User: What surface does this minibinder cover on the hydrogenase expression/formation protein HupD from Pseudomonadota?

Target: MAGLVPAIHAVPPRKAPDLWHGMDARIKSGHDGIRRPFILMDSQAMRIVVLGVGNILLSDEGIGVHAVNRLVELYDLPEEVEVIDGGTSGMDCLDQVSEADYLIIADCMRSKKEPGTITRLTDDQIPAFFKTRISPHQVGLSDMLGALNFHDMMPKNIVLYGVEPLSFDLSMEPTPIVGARLPELVELLAGELAEIGIAVAKKAA

Starting binder: SALEEQIRRTKTTIKMLKNSKKSNINLIKRNKRLLKAPGKSEEDKKRYREEIARDIALVKIIIVLIKEFKEILAALEAELAQ

This is the structural model for those sequences.
Amino acid sequence: MAGLVPAIHAVPPRKAPDLWHGMDARIKSGHDGIRRPFILMDSQAMRIVVLGVGNILLSDEGIGVHAVNRLVELYDLPEEVEVIDGGTSGMDCLDQVSEADYLIIADCMRSKKEPGTITRLTDDQIPAFFKTRISPHQVGLSDMLGALNFHDMMPKNIVLYGVEPLSFDLSMEPTPIVGARLPELVELLAGELAEIGIAVAKKAA
Amino acid sequence: SALEEQIRRTKTTIKMLKNSKKSNINLIKRNKRLLKAPGKSEEDKKRYREEIARDIALVKIIIVLIKEFKEILAALEAELAQ
Repeated sequence: MAGLVPAIHAVPPRKAPDLWHGMDARIKSGHDGIRRPFILMDSQAMRIVVLGVGNILLSDEGIGVHAVNRLVELYDLPEEVEVIDGGTSGMDCLDQVSEADYLIIADCMRSKKEPGTITRLTDDQIPAFFKTRISPHQVGLSDMLGALNFHDMMPKNIVLYGVEPLSFDLSMEPTPIVGARLPELVELLAGELAEIGIAVAKKAA
Repeated sequence: SALEEQIRRTKTTIKMLKNSKKSNINLIKRNKRLLKAPGKSEEDKKRYREEIARDIALVKIIIVLIKEFKEILAALEAELAQ
């Protein structure tokens, strides 16, 4: 498997072992240190993490960070939703992401599509994305998810919204093409929360 | 008001820059530890050195940008006080 044909099939078929579960088999049970304690006031409360990652100094690389900051600006979100600006260091988010019911990630993603194209990946599609990492900041995110998988602490559901970048030049602003997609990306993030059953309401102007 | 919105956006920008500074410094520290770890290939070591140098340069830029946006914020707040 690992030595023969890595990434020949961009997304493994559903007959392939779940890459996350295959790594889980030997480390199950004993969720020390990063697991939510049983003594939480409402252990049945849903935990949802919305994570934006990327480098805001490198133009389109920062689009995920811009998206989650804009989401918080525009929407009143209930307390079960935690929105995180993860910047370029995904490992710093490990405790917050551990064992979440939902993890929704916004990032840039090169997939040989037109700049500004938004792609939605779920659960078993996401490991293939990290095998073809195109940016240094994605190494930290991949390492975080790999560590959680190794310790059997993965979020129950993962969604990634990736935006095709045009440029990583030094700039605090996305390119016009990618930046024009920011409102749609924010609405897609809000839509994921609504599909889960979370009440999302725009703030009064 | 438009001025109040500018102030809010400037505060958000400063917050994002501070988070970016913190995360880049943590990445520098991590890459320095990886450089010292046994079993790293010469290609990996070259990549770690390049990333450290790039990230140090970015942190220097972030420090300047935080200062500049704080000056912008002070000017906007003074204008609002009129």

Expert: It covers hydrophobic loop residues of the target (I56, L57, L170, M172), a polar stretch from D85 to D92, and the helix bearing V65, N69 and E73. Binder helix 1 spans these areas, while helix 2 lies against the hydrophobic loops. All structures here are modeled, and every binding outcome is a prediction, not a measurement.

User: What happens with E to L at position 5, K to R at position 22 and N to L at position 24?

Expert: This helix 1 mutant is predicted to stabilize the complex and becomes the best design so far. R22 gains a salt bridge to target D92, L5 grazes target E73, and L24 trades a hydrogen bond to target T88 for light contact. The new charge pair may help, but no substitution is isolated.

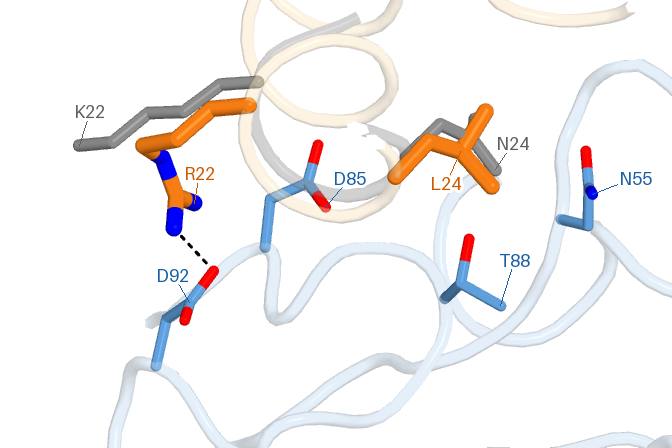
N to L at position 24 and K to R at position 22 (old side chains gray, new orange) appear near target T88 and D92 (blue). The close-ups each come from a single predicted structure, whose polar contacts are dashed; the discussion ignores those that don't recur across predictions.

User: Building on that, L to F at position 17 and I to M at position 62?

Expert: The pair is predicted to strongly destabilize the complex. F17 keeps leucine's target partners, I56 and M172, while M62 in helix 2 reaches target I56 as well as L57. The binder shifts, suggesting the new shapes fit poorly.

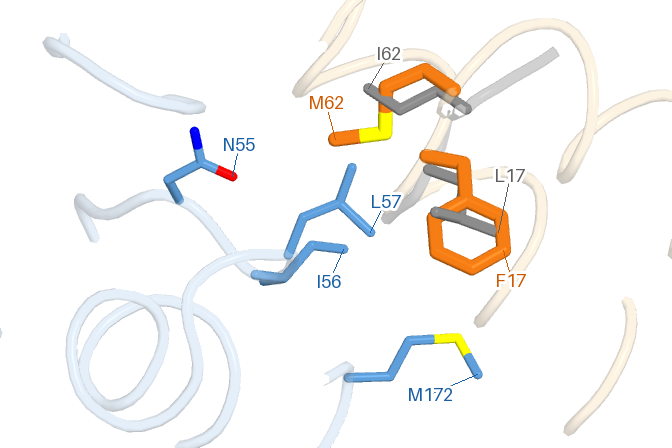
L to F at position 17 and I to M at position 62 appear with target I56, L57 and M172.

User: L to E at position 17 and S to G at position 20?

Expert: Strong destabilization is predicted, with no reliable placement of the binder. Both original residues rest against target I56. Glutamate may bring charge into a hydrophobic patch, and glycine may loosen helix 1.

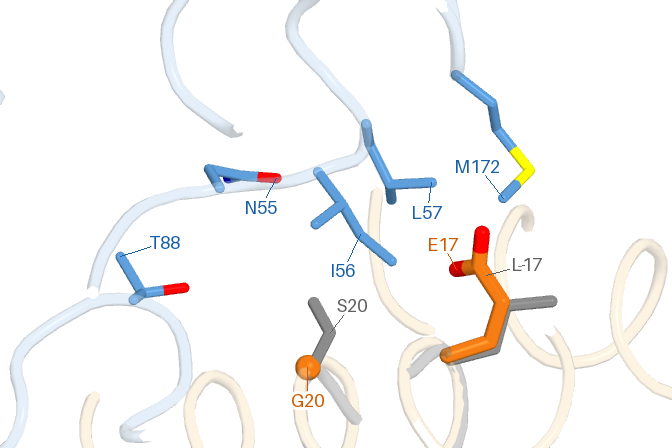
L to E at position 17 and S to G at position 20 are overlaid on the earlier pose near target I56 and M172.

User: R to N at position 9 and M to T at position 16?

Expert: These are predicted to destabilize the complex greatly. In helix 1, N9 loses arginine's salt bridge to target E73. T16 hydrogen-bonds to target N69 but gives up methionine's packing against V65 and H66, probably for lack of reach.

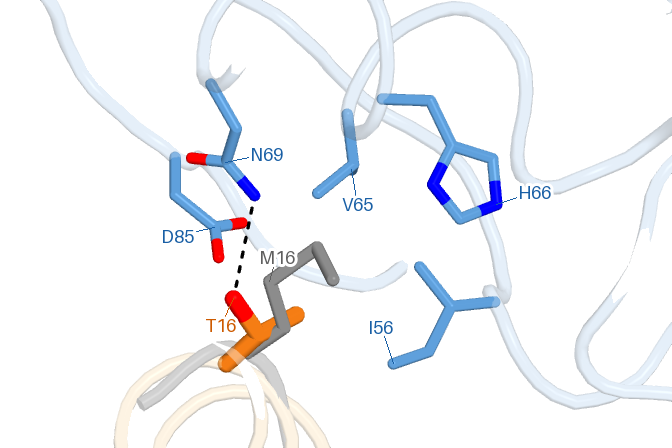
M to T at position 16 appears with target V65, H66 and N69.

User: L to I at position 17, S to R at position 20 and I to T at position 61?

Expert: The prediction is strong destabilization, and the binding geometry is uncertain. Arginine may crowd target I56, while threonine in helix 2 offers target L170 less hydrophobic surface.

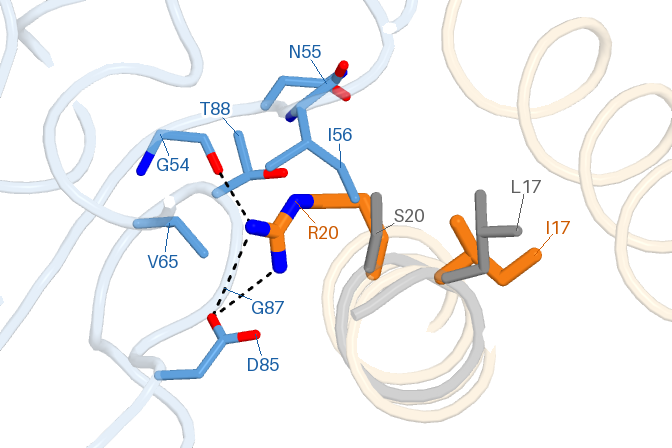
S to R at position 20 and L to I at position 17 appear near target N55 and I56.

User: L to M at position 5 and I to L at position 62?

Expert: This mutant is predicted to destabilize the complex. M5 loses the light touch on target E73. L62 still meets target L57, but helix 1 loses packing against target I56, V65 and N69, for no obvious reason.

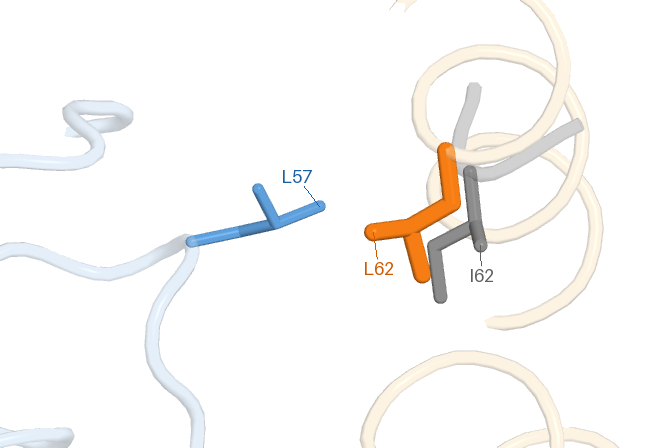
I to L at position 62 appears beside target L57.

User: I to W at position 62 and F to S at position 69?

Expert: Together they are predicted to sharply destabilize the complex, leaving no dependable pose. Tryptophan may be too bulky beside target L57, and serine removes the helix 2 ring that covers target M172.

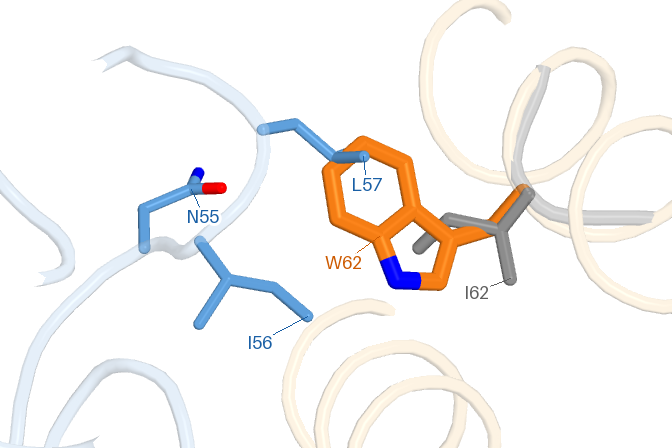
I to W at position 62 is overlaid on the earlier pose near target I56 and L57.

User: N to Y at position 19 and I to V at position 61?

Expert: A large destabilization is expected, with the new contacts uncertain. Tyrosine may break N19's hydrogen bond to target D85, and the shorter valine may fit less snugly against target L170.

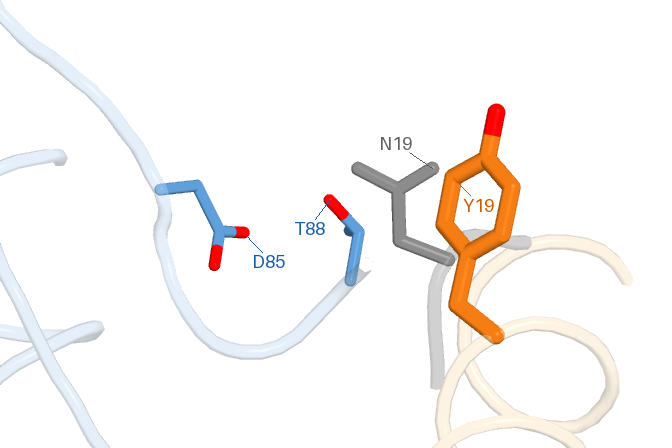
N to Y at position 19 appears with target D85 and T88.

User: T to H at position 12 and N to H at position 19?

Expert: The histidines are predicted to strongly destabilize the complex. No trustworthy arrangement emerges, but their rings may be too large where T12 meets target N69 and N19 bonds to target D85.

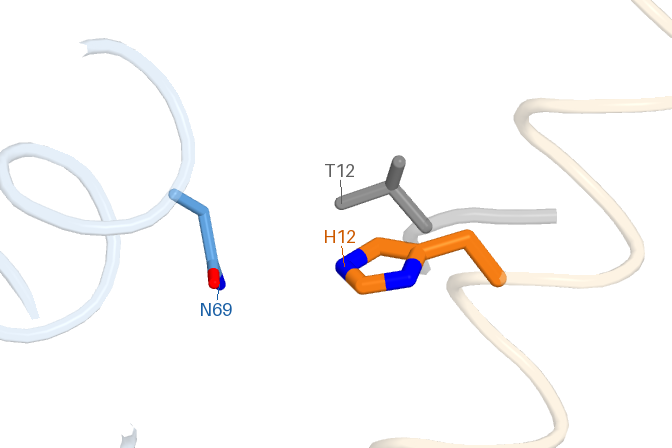
T to H at position 12 appears beside target N69.

User: K to G at position 60 and I to A at position 62?

Expert: This helix 2 pair is predicted to stabilize the complex, and both carry forward. Position 60 has no lasting target contact either way. A62 only brushes target L57, but binder L58 now packs against target L58, so less bulk may let the helix settle better.

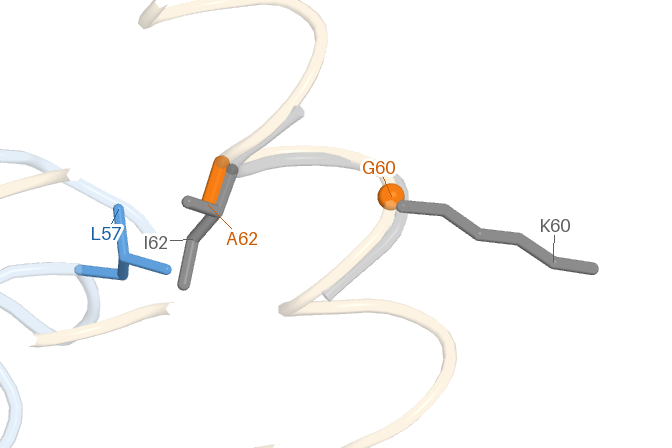
I to A at position 62 and K to G at position 60 appear with target L57.

User: R to Y at position 54 and L to Q at position 58?

Expert: Severe destabilization is predicted, without a clear pose. In helix 2, R54 only skims the target, whereas L58 lies against target L57 and L58. Polar glutamine facing those leucines is a plausible cause.

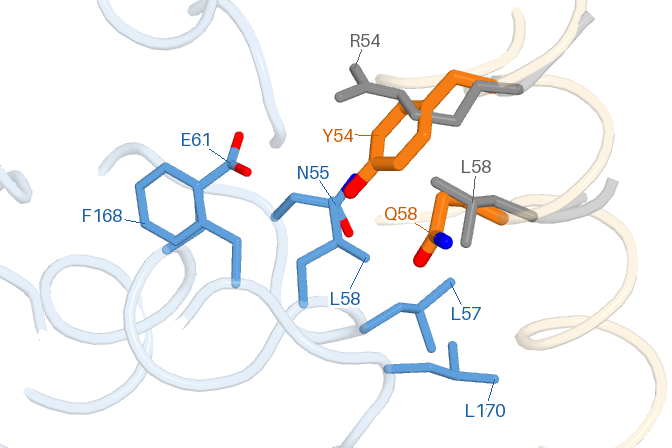
L to Q at position 58 and R to Y at position 54 are overlaid on the earlier pose near target L57 and L58.

User: S to N at position 20 and A to M at position 37?

Expert: The mutant is predicted to stabilize the complex, making it the best design so far. N20 keeps serine's packing against target I56 and adds hydrogen bonds to target N55 and the I56 backbone. Binder S23 also bonds to target T88. Loop residue M37 makes no steady contact, so the amide seems the likelier contributor.

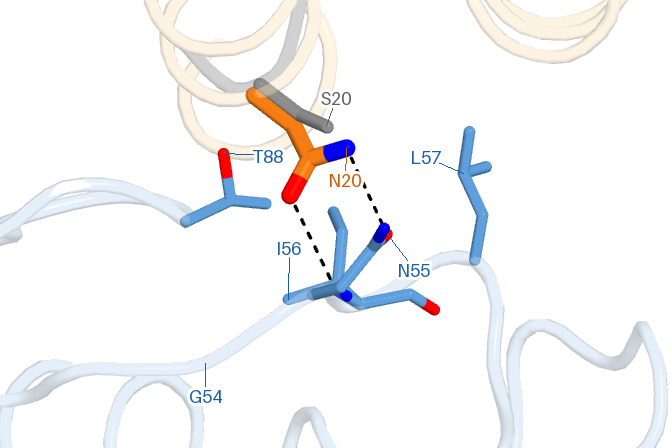
S to N at position 20 appears near target N55 and I56, with the old binder overlaid on the new pose.

User: L to M at position 34 and D to Y at position 44?

Expert: Predicted stability is essentially unchanged, so neither is kept. These positions, in helices 1 and 2 respectively, do not steadily engage the target before or after.

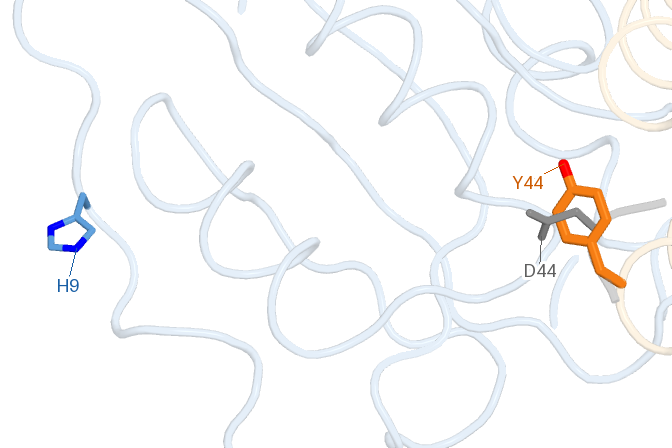
D to Y at position 44 appears with target H9.

User: L to N at position 27, again with D to Y at position 44?

Expert: The predicted effect is neutral, and the best design so far stands. In helix 1, N27 turns a glancing contact with target T88 into a hydrogen bond, but binder R30 loses its salt bridge to target D143, perhaps cancelling the gain.

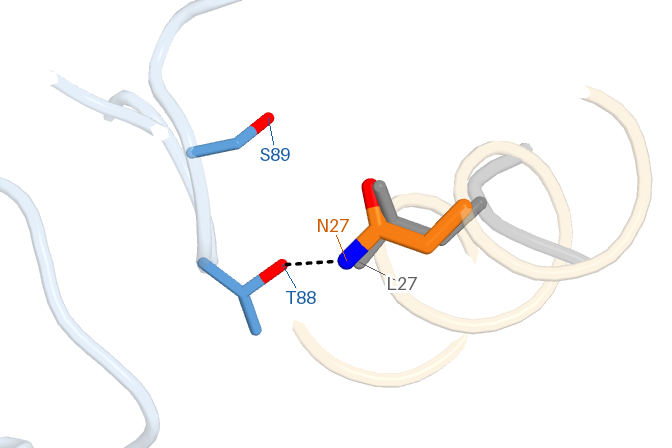
L to N at position 27 appears with target T88 and S89.

User: M to N at position 16, L to Y at position 58 and I to M at position 61?

Expert: They are predicted to destabilize the complex heavily, leaving the pose unresolved. Asparagine probably cannot replace methionine against target V65 and H66, while tyrosine and methionine may fit poorly against target L57, L58 and L170.

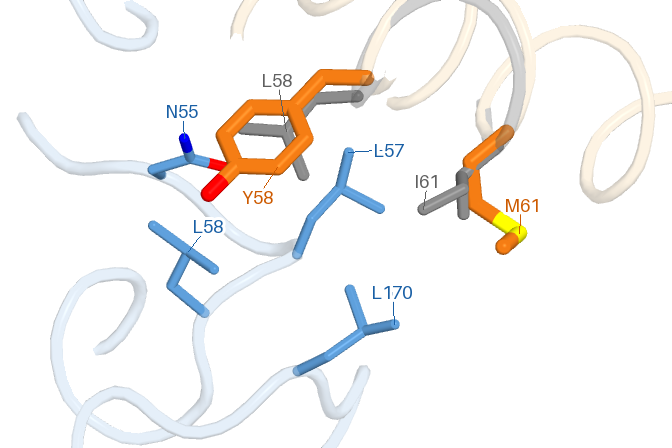
L to Y at position 58 and I to M at position 61 are overlaid on the earlier pose near target L57, L58 and L170.

User: K to G at position 40 and E to D at position 51?

Expert: The complex is predicted to be about as stable as before, and neither is retained. Loop position 40 and helix 2 position 51 lack persistent target contacts in both versions.

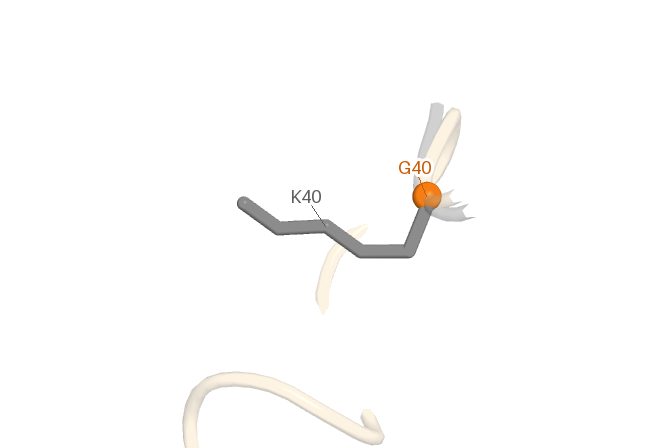
K to G at position 40 appears with the old binder overlaid on the new pose and no target residue nearby.

User: Which design is best overall?

Expert: The one carrying L5, R22, L24, G60, A62, N20 and M37, which together are predicted to greatly stabilize the complex relative to the start.

Final binder: SALELQIRRTKTTIKMLKNNKRSLINLIKRNKRLLKMPGKSEEDKKRYREEIARDIALVGIAIVLIKEFKEILAALEAELAQ

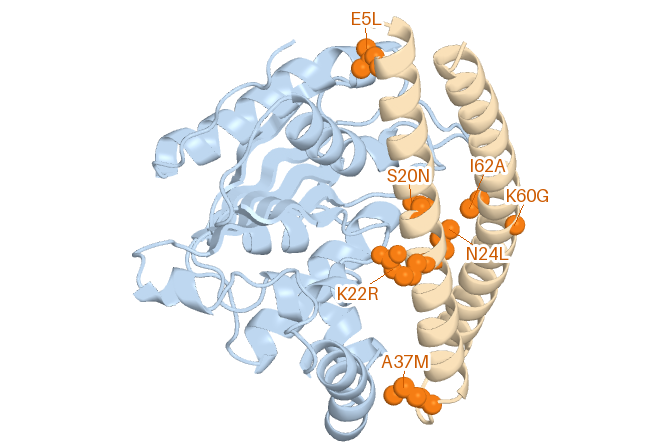
The final complex shows the target in pale blue, the binder in pale orange and changed side chains as orange spheres.

User: What does this target want from a binder?

Expert: The predictions favor hydrophobic binder side chains of matching shape: M16 against target V65 and H66, L17 against I56 and M172, L58 against L57 and L58, I61 against L170, and L65 against M172. They also favor compact hydrogen-bonding residues, with binder N19, N20, S23 and N26 facing target D85, N55, T88 and D92, respectively. Binder R9 and R30 pair with target E73 and D143.

Because the substitutions come in groups, individual preferences are inferences. The predictions favor a small side chain at binder position 62 and disfavor rings at 12, 17, 19 and 58, glycine or arginine at 20, and polar or charged replacements at 16, 17, 58 and 61.